The starting design is a helical minibinder of 67 residues that lays its first and third helices against the target, an Immunity protein 40 domain-containing protein from Bacillaceae. All structures and binding outcomes described here come from computer prediction, not from measurement.

Target sequence: MTIEENLYEKYSKITHVSAGELYFDKNIAVDFIEQCTELGIAIIGVEFFYIKKNGIIPVIPPNGIDTSDILEENVDWKEVLKKCNSFAHSVILKEFSNNSDQYCIFITFDKAEWKKK

Starting design: NNDKILRLKVRKLIEDVVMEGGKSYSVDELVELFRQRMDGFTDEEKEKVAANMEDIRAQLALLLAAL

Predicted starting complex, target first:
């Protein structure tokens, strides 16, 4: 089991899980980003949802992020981590300060996947 | 091709298609618009998208319903 898979398994116990996706509230999302940074895992995407009785509804207009282009920059992995995860952190804080009932999902990318290019 | 990168490209295109078409488009029309906007995808990525069109259609329908 990879470091990334182990991380998601741990958080599955304290997040809302649906169809294999983990939906994070604000406090858990901040903790997750910190853990990704400590473990050397980049966050390359964030998407936001409402969880309602009738389903999980995407936020419209879309307010998610995609920082996967940072993976293609001529920088080392430490710089990739810093750029991706600090941006994800700032977006999370901004979005949840305005919308406390939202949840998010993460798309993560570890260094092992980066070397496979 | 990394599946995570493709997932983000597909999500972005789904969002763009739904916002371009709006509520006046059916799900079938959104699927056709999606196919027309794949210029930025490699041949390998297009094959993976084709293999997953049922899921993409479901995501288009979900966003359309949320408008």
């Amino acid at each position: 089991m990879t470091i990334e898979e182990n991380l998601y398994e741990k958080y599955s116990k304290i997040t809302h899980v649906s169809a294999g996706e983990l939906y994070f509230d604000k406090n858990i999302a901040v903790d997750f980003i910190e853990q990704c940074t400590e473990l050397g895992i980049a966050i390359i995407g964030v998407e936001f949802f409402y969880i309602k009785k009738n389903g999980i509804i995407p936020v419209i207009p879309p307010n998610g992020i995609d920082t996967s282009d940072i993976l293609e920059e001529n920088v080392d992995w430490k710089e990739v981590l810093k750029k991706c995860n600090s941006f994800a952190h700032s977006v999370i804080l901004k979005e949840f300060s305005n919308n406390s009932d939202q949840y998010c999902i993460f798309i993560t990318f570890d260094k092992a996947e980066w070397k496979k290019k | 091709n990394n599946d995570k990168i493709l997932r983000l490209k597909v999500r972005k295109l789904i969002e763009d298609v739904v916002m371009e078409g709006g509520k006046s488009y059916s799900v079938d029309e959104l699927v056709e618009l999606f196919r027309q906007r794949m210029d930025g995808f490699t041949d390998e990525e297009k094959e993976k998208v084709a293999a997953n069109m049922e899921d993409i259609r479901a995501q288009l329908a979900l966003l359309l319903a949320a408008l």

On the binder's first helix, Lys4 forms salt bridges with the target's Glu4 and Glu113, lies along the strand from Ile107 to Phe109, and hydrogen bonds to the Thr108 backbone. Binder Arg7 pairs with target Glu21, and Arg11 with target Glu47. Binder Ile5 rests on the target's Phe109, Leu8 on its Ile44, Asp66 and Ile107, and Glu15 and Met19 on its Pro62. From the third helix, Leu62 and Leu63 cover target Pro58, with Leu63 also reaching Ile60. This is our initial working design, and every mutation is made in the binder.

The first design combines R7D and L67Y and is predicted to bind more weakly. Asp7 gives up the salt bridge to target Glu21 and only grazes Ile107, while Arg11 loses its hold on target Glu47. Tyr67 sits more fully on target Ile60 than leucine does, but that apparently cannot offset two lost charge pairs.

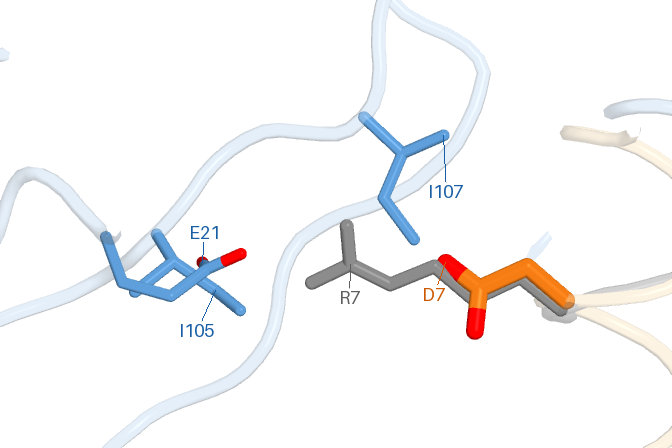
R7D beside target Glu21, Ile105 and Ile107, with the old side chain gray, the new one orange and target residues blue. Throughout, dashed lines are the polar contacts of just the one model drawn; the discussion ignores those that don't recur across predictions.

With K4I, predicted binding is far worse. No reliable bound arrangement emerges, so we can reason only from what is removed. Isoleucine is shorter than lysine and uncharged, and it cannot form the salt bridges to target Glu4 and Glu113.

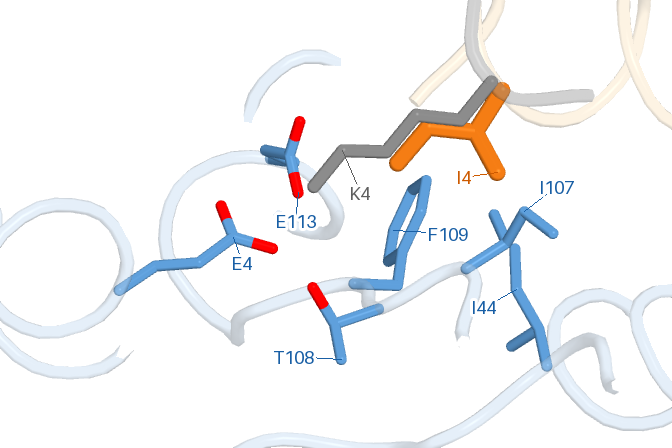
K4I overlaid on the earlier pose, near target Glu4, Thr108 and Glu113.

Pairing R7V with A66Y gives a design predicted to bind much more weakly, with no trustworthy placement on the target. Valine cannot replace the arginine's bridge to target Glu21, and tyrosine may crowd the spot where Ala66 skims target Ile57, Pro58 and Ile60. Either could be responsible.

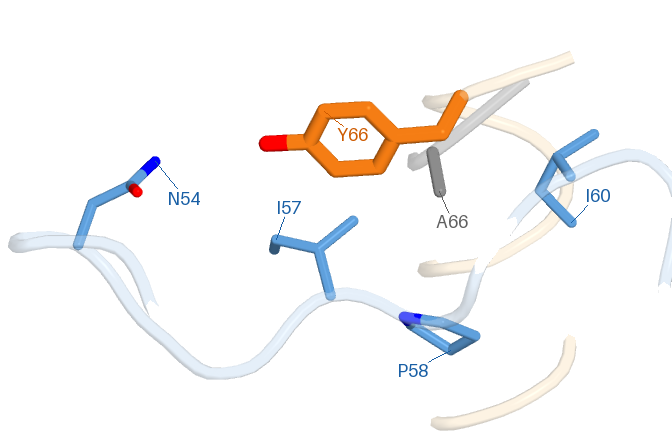
A66Y with target Asn54, Ile57, Pro58 and Ile60.

A66V leaves predicted binding about the same. Valine settles against target Ile57, which alanine only brushes, while binder Ile5 slips off target Phe109. A modestly larger nonpolar group seems to fit without net benefit, and Ala66 stays.

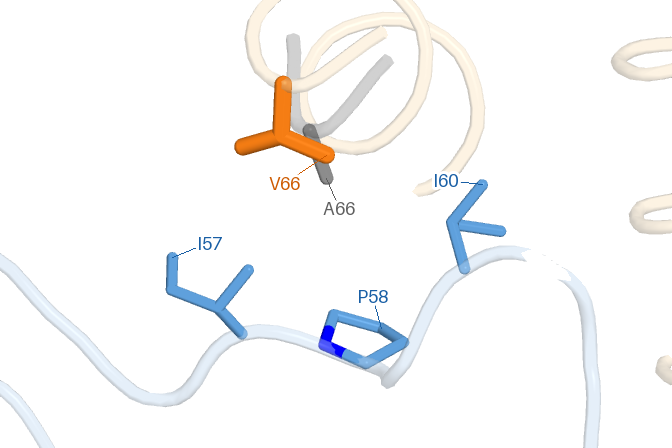
A66V with target Ile57, Pro58 and Ile60.

The design carrying G40D is predicted to bind more tightly. Position 40 lies in a binder loop, and neither residue makes a lasting contact with the target, so the contacts do not explain the gain. This becomes the working design, in which Arg11 also hydrogen bonds to the backbone of target Val46 and Ile65, and Leu67 rests on target Ile60.

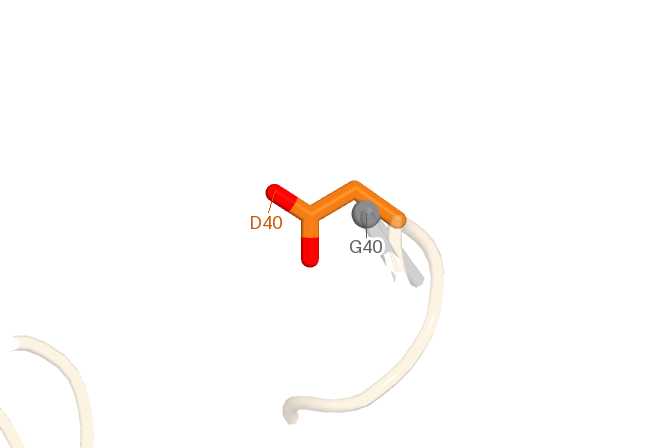
G40D, with no target residue near enough to draw.

Together, R11F and L62W make little difference to predicted binding. Phe11 still lies against target Glu47 but forfeits the salt bridge and backbone hydrogen bonds, and binder Glu15 now sits near that like-charged glutamate. Trp62 extends beyond target Pro58 to Phe49 and Ile56, hydrogen bonding to the Ile56 backbone. Binder Met19 gains target Ile60 and Pro61, while Leu63 loses Ile60. Gains and losses may cancel, and neither mutation is kept.

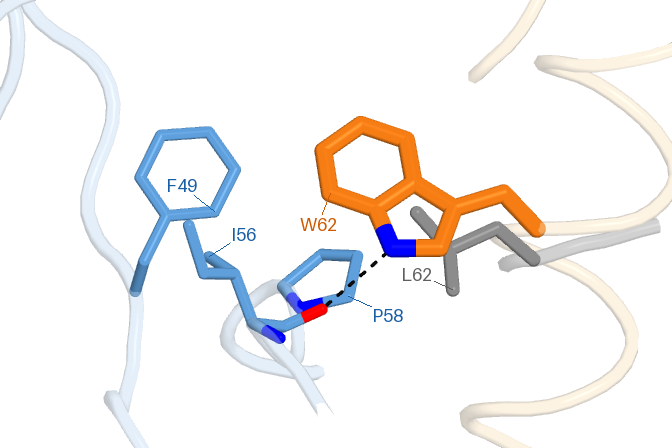
L62W with target Phe49, Ile56 and Pro58.

After E47A, the design is predicted to bind about as well as before. This is the binder's own Glu47, on the third helix, and neither it nor alanine engages the target consistently. The glutamate is retained.

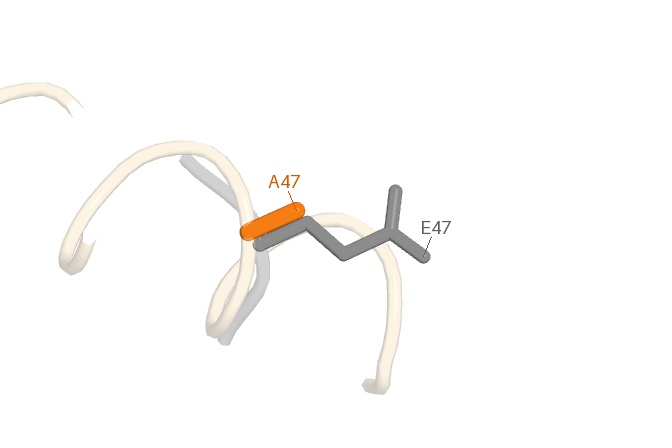
E47A, with no target residue within drawing range.

M19Q yields a design predicted to bind worse. Methionine leans on target Pro62, whereas glutamine finds no stable partner, probably because a polar amide is a poor match for the nonpolar proline ring. Target Ile60 also trades binder Leu67 for Ala66.

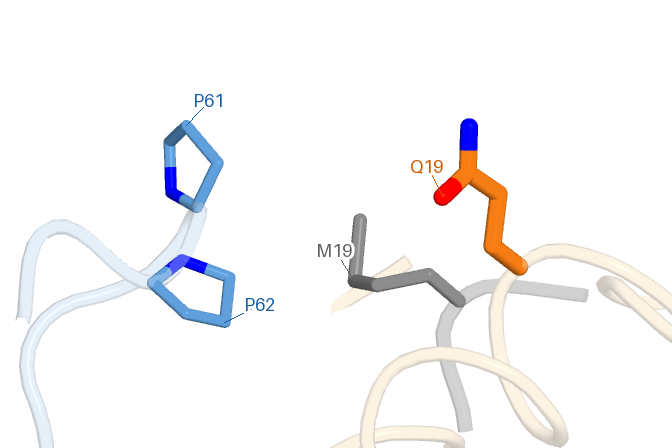
M19Q with target Pro61 and Pro62.

When I5Q and R7W are made together, predicted binding is far weaker and the binder's position becomes uncertain. Glutamine puts a polar group where Ile5 meets target Phe109, and tryptophan puts a bulky neutral ring where Arg7 pairs with target Glu21. Their separate costs are unknown.

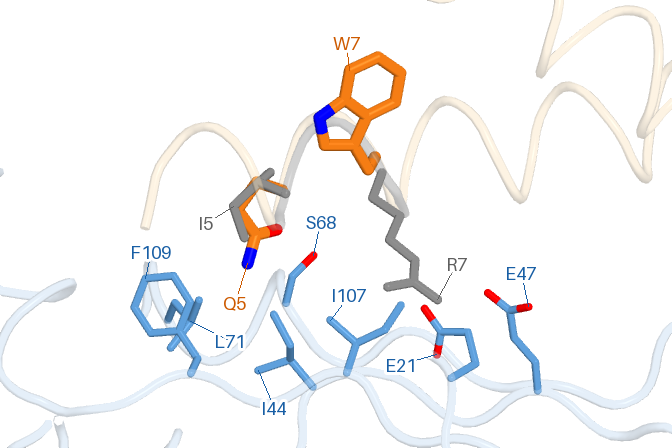
R7W and I5Q overlaid on the earlier pose, near target Glu21, Ile107 and Phe109.

A design with K4Y and L63G is predicted to bind far worse, and no dependable complex is obtained. Like isoleucine, tyrosine lacks the charge to pair with target Glu4 and Glu113. Glycine removes the side chain covering target Pro58 and Ile60 and may also loosen the helix, so the loss cannot be assigned to position 4 alone.

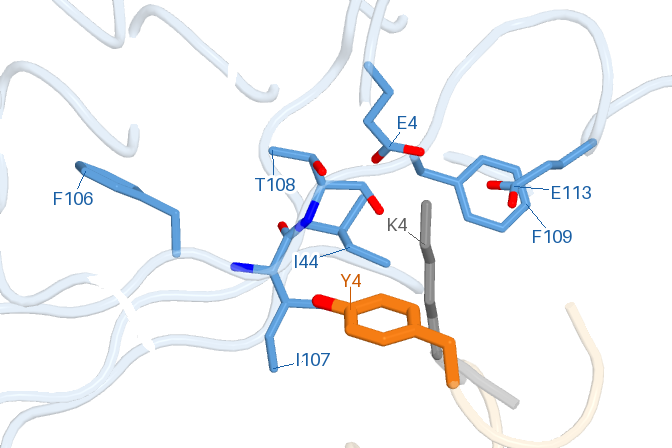
K4Y overlaid on the earlier pose, near target Glu4, Phe109 and Glu113.

Combining L62V and L63F, we get a design predicted to bind better. The partners are unchanged: Val62 touches target Pro58, and Phe63 touches Pro58 and Ile60, although binder Leu67 leaves Ile60. A flat aromatic ring may cover this nonpolar patch more snugly than leucine, but this design cannot separate the two mutations. Both join G40D in the working design.

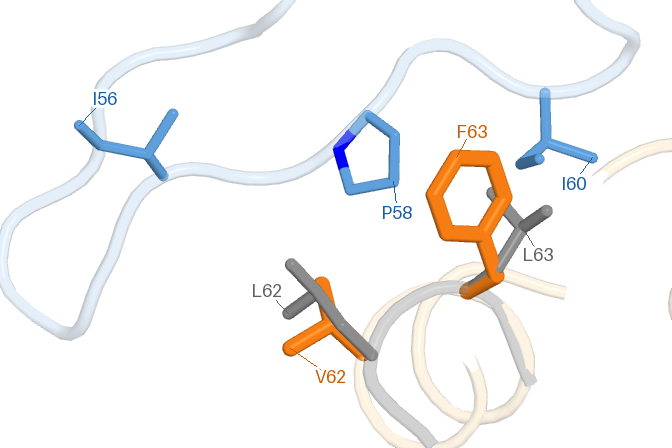
L63F and L62V with target Ile56, Pro58 and Ile60.

E15I is predicted to bind much more weakly. Isoleucine rests on target Pro62 just as glutamate does, so the contacts leave the drop unexplained. A more hydrophobic residue is not automatically better, even beside a proline.

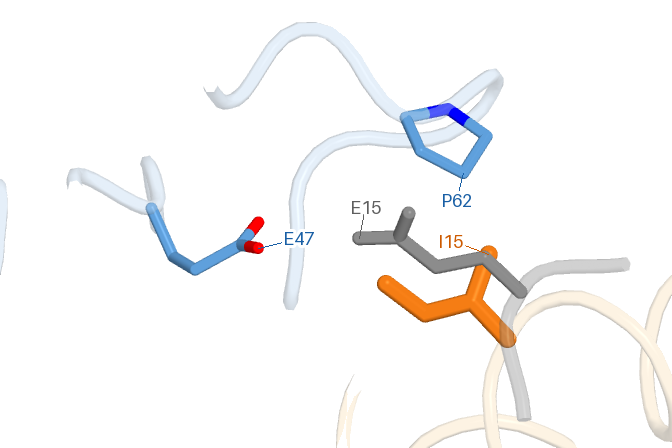
E15I with target Glu47 and Pro62.

For R7K with A66S, the prediction is far weaker binding. Lys7 keeps the contacts with target Glu21 and Ile107, and Ser66 touches target Pro58 as alanine does. The neighbors change, however. Binder Arg11 abandons target Glu47 for Glu21, leaving binder Glu15 near the negative charge of Glu47. Binder Lys4 also lies less closely against target Glu113, while Phe63 gains target Pro62. The rearranged charges are a plausible cause.

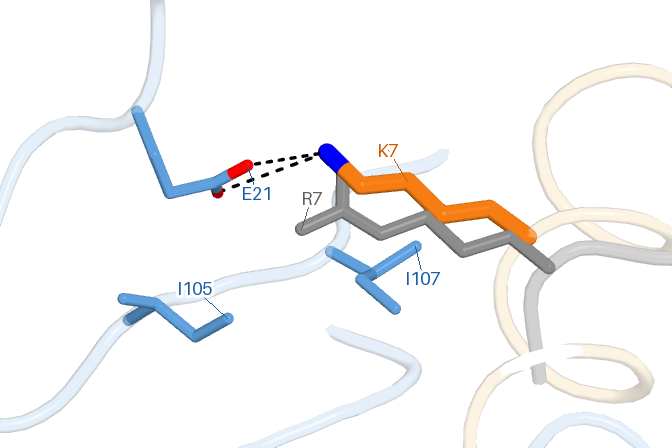
R7K with target Glu21, Ile105 and Ile107.

The R11Y and E15Q design is predicted to bind worse. Tyr11 makes only glancing contact with target Glu47. Gln15 hydrogen bonds to that glutamate and stays on target Pro62, and binder Asn1 reaches target Glu113. A neutral hydrogen bond may be a poor substitute for Arg11's salt bridge, though losing Glu15 could matter too.

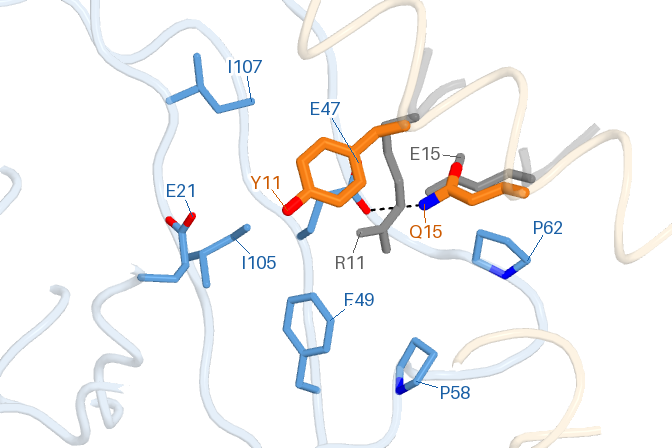
R11Y and E15Q with target Glu21, Glu47 and Pro62.

Predicted binding is much weaker with M19E and F63M. Glu19, like the earlier glutamine, fails to hold target Pro62, and Met63 keeps target Ile60 but loses Pro58. Two prolines thus lose nonpolar cover at once, and both losses may contribute.

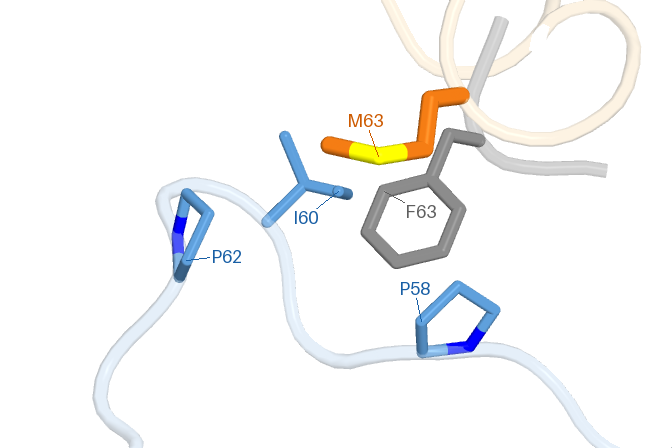
F63M with target Pro58, Ile60 and Pro62.

I5Y gives a design predicted to bind more weakly. In the working design, Ile5 only brushes target Ile44, Ser68, Leu71 and Phe109. Tyrosine presses against the last three and hydrogen bonds to target Glu72, and binder Asn1 gains target Glu113. These added contacts do not account for the result, a reminder that touching more of the target need not help.

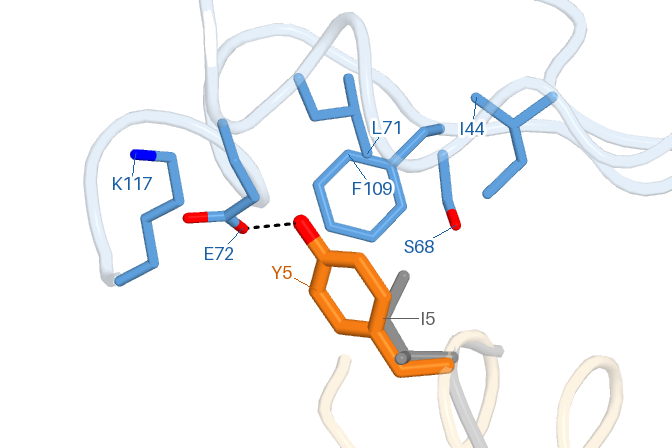
I5Y with target Ser68, Leu71, Glu72 and Phe109.

On its own, R7K is predicted to bind worse. Lysine again keeps target Glu21 and Ile107, and binder Leu67 regains target Ile60. Yet Arg11 again loses its salt bridge to target Glu47, binder Glu15 lies near that glutamate, and Lys4 sits less closely on target Glu113. Arginine's longer, broader side chain may help hold the surrounding charge pairs in place. The larger drop with A66S included suggests that serine carries a cost of its own.

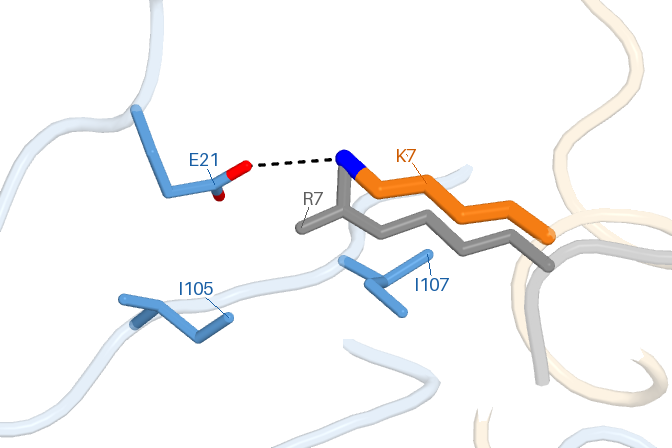
R7K with target Glu21, Ile105 and Ile107.

V62L restores the original leucine, and predicted binding is essentially unchanged. Either residue touches target Pro58, while binder Asn1 replaces Lys4 in lying against target Glu113. Since Phe63 works equally well with both, the earlier joint gain most likely comes from L63F. Val62 stays.

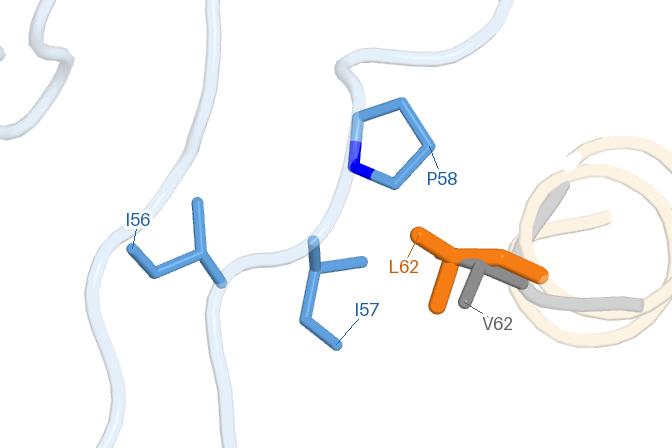
V62L with target Ile56, Ile57 and Pro58.

The best design overall carries G40D, L62V and L63F. It is predicted to bind far more tightly than the starting design, and its interface is modelled with confidence.

Final design: NNDKILRLKVRKLIEDVVMEGGKSYSVDELVELFRQRMDDFTDEEKEKVAANMEDIRAQLAVFLAAL

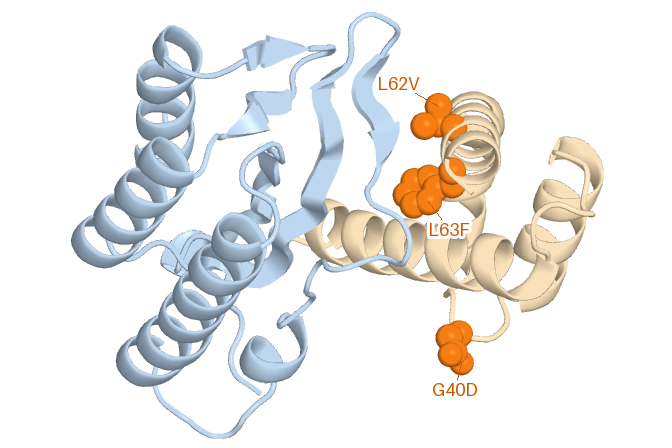
The final complex, with the target pale blue, the binder pale orange and the side chains that differ from the start as orange spheres.

The predictions favor a binder that meets this target's glutamates with long, positive side chains. Lys4 serves target Glu4 and Glu113, and Arg7 serves target Glu21, where even lysine falls short. Arg11 suits target Glu47, and its replacement breaks even only in the company of Trp62. Binder Leu8 lies against target Ile44, Asp66 and Ile107 but is never varied, so its preferences remain unknown.

The target's Pro58, Ile60 and Pro62 call for nonpolar cover, with phenylalanine favored at binder position 63 and methionine at 19. Position 62 accepts valine or leucine, and 66 a small nonpolar residue. Glu15 and the loop's Asp40 are favored for reasons the contacts do not reveal. The predictions argue against removing the charge at 4 or 7, putting polar residues at 19, and adding tyrosine at 5 or isoleucine at 15 merely for bulk or hydrophobicity.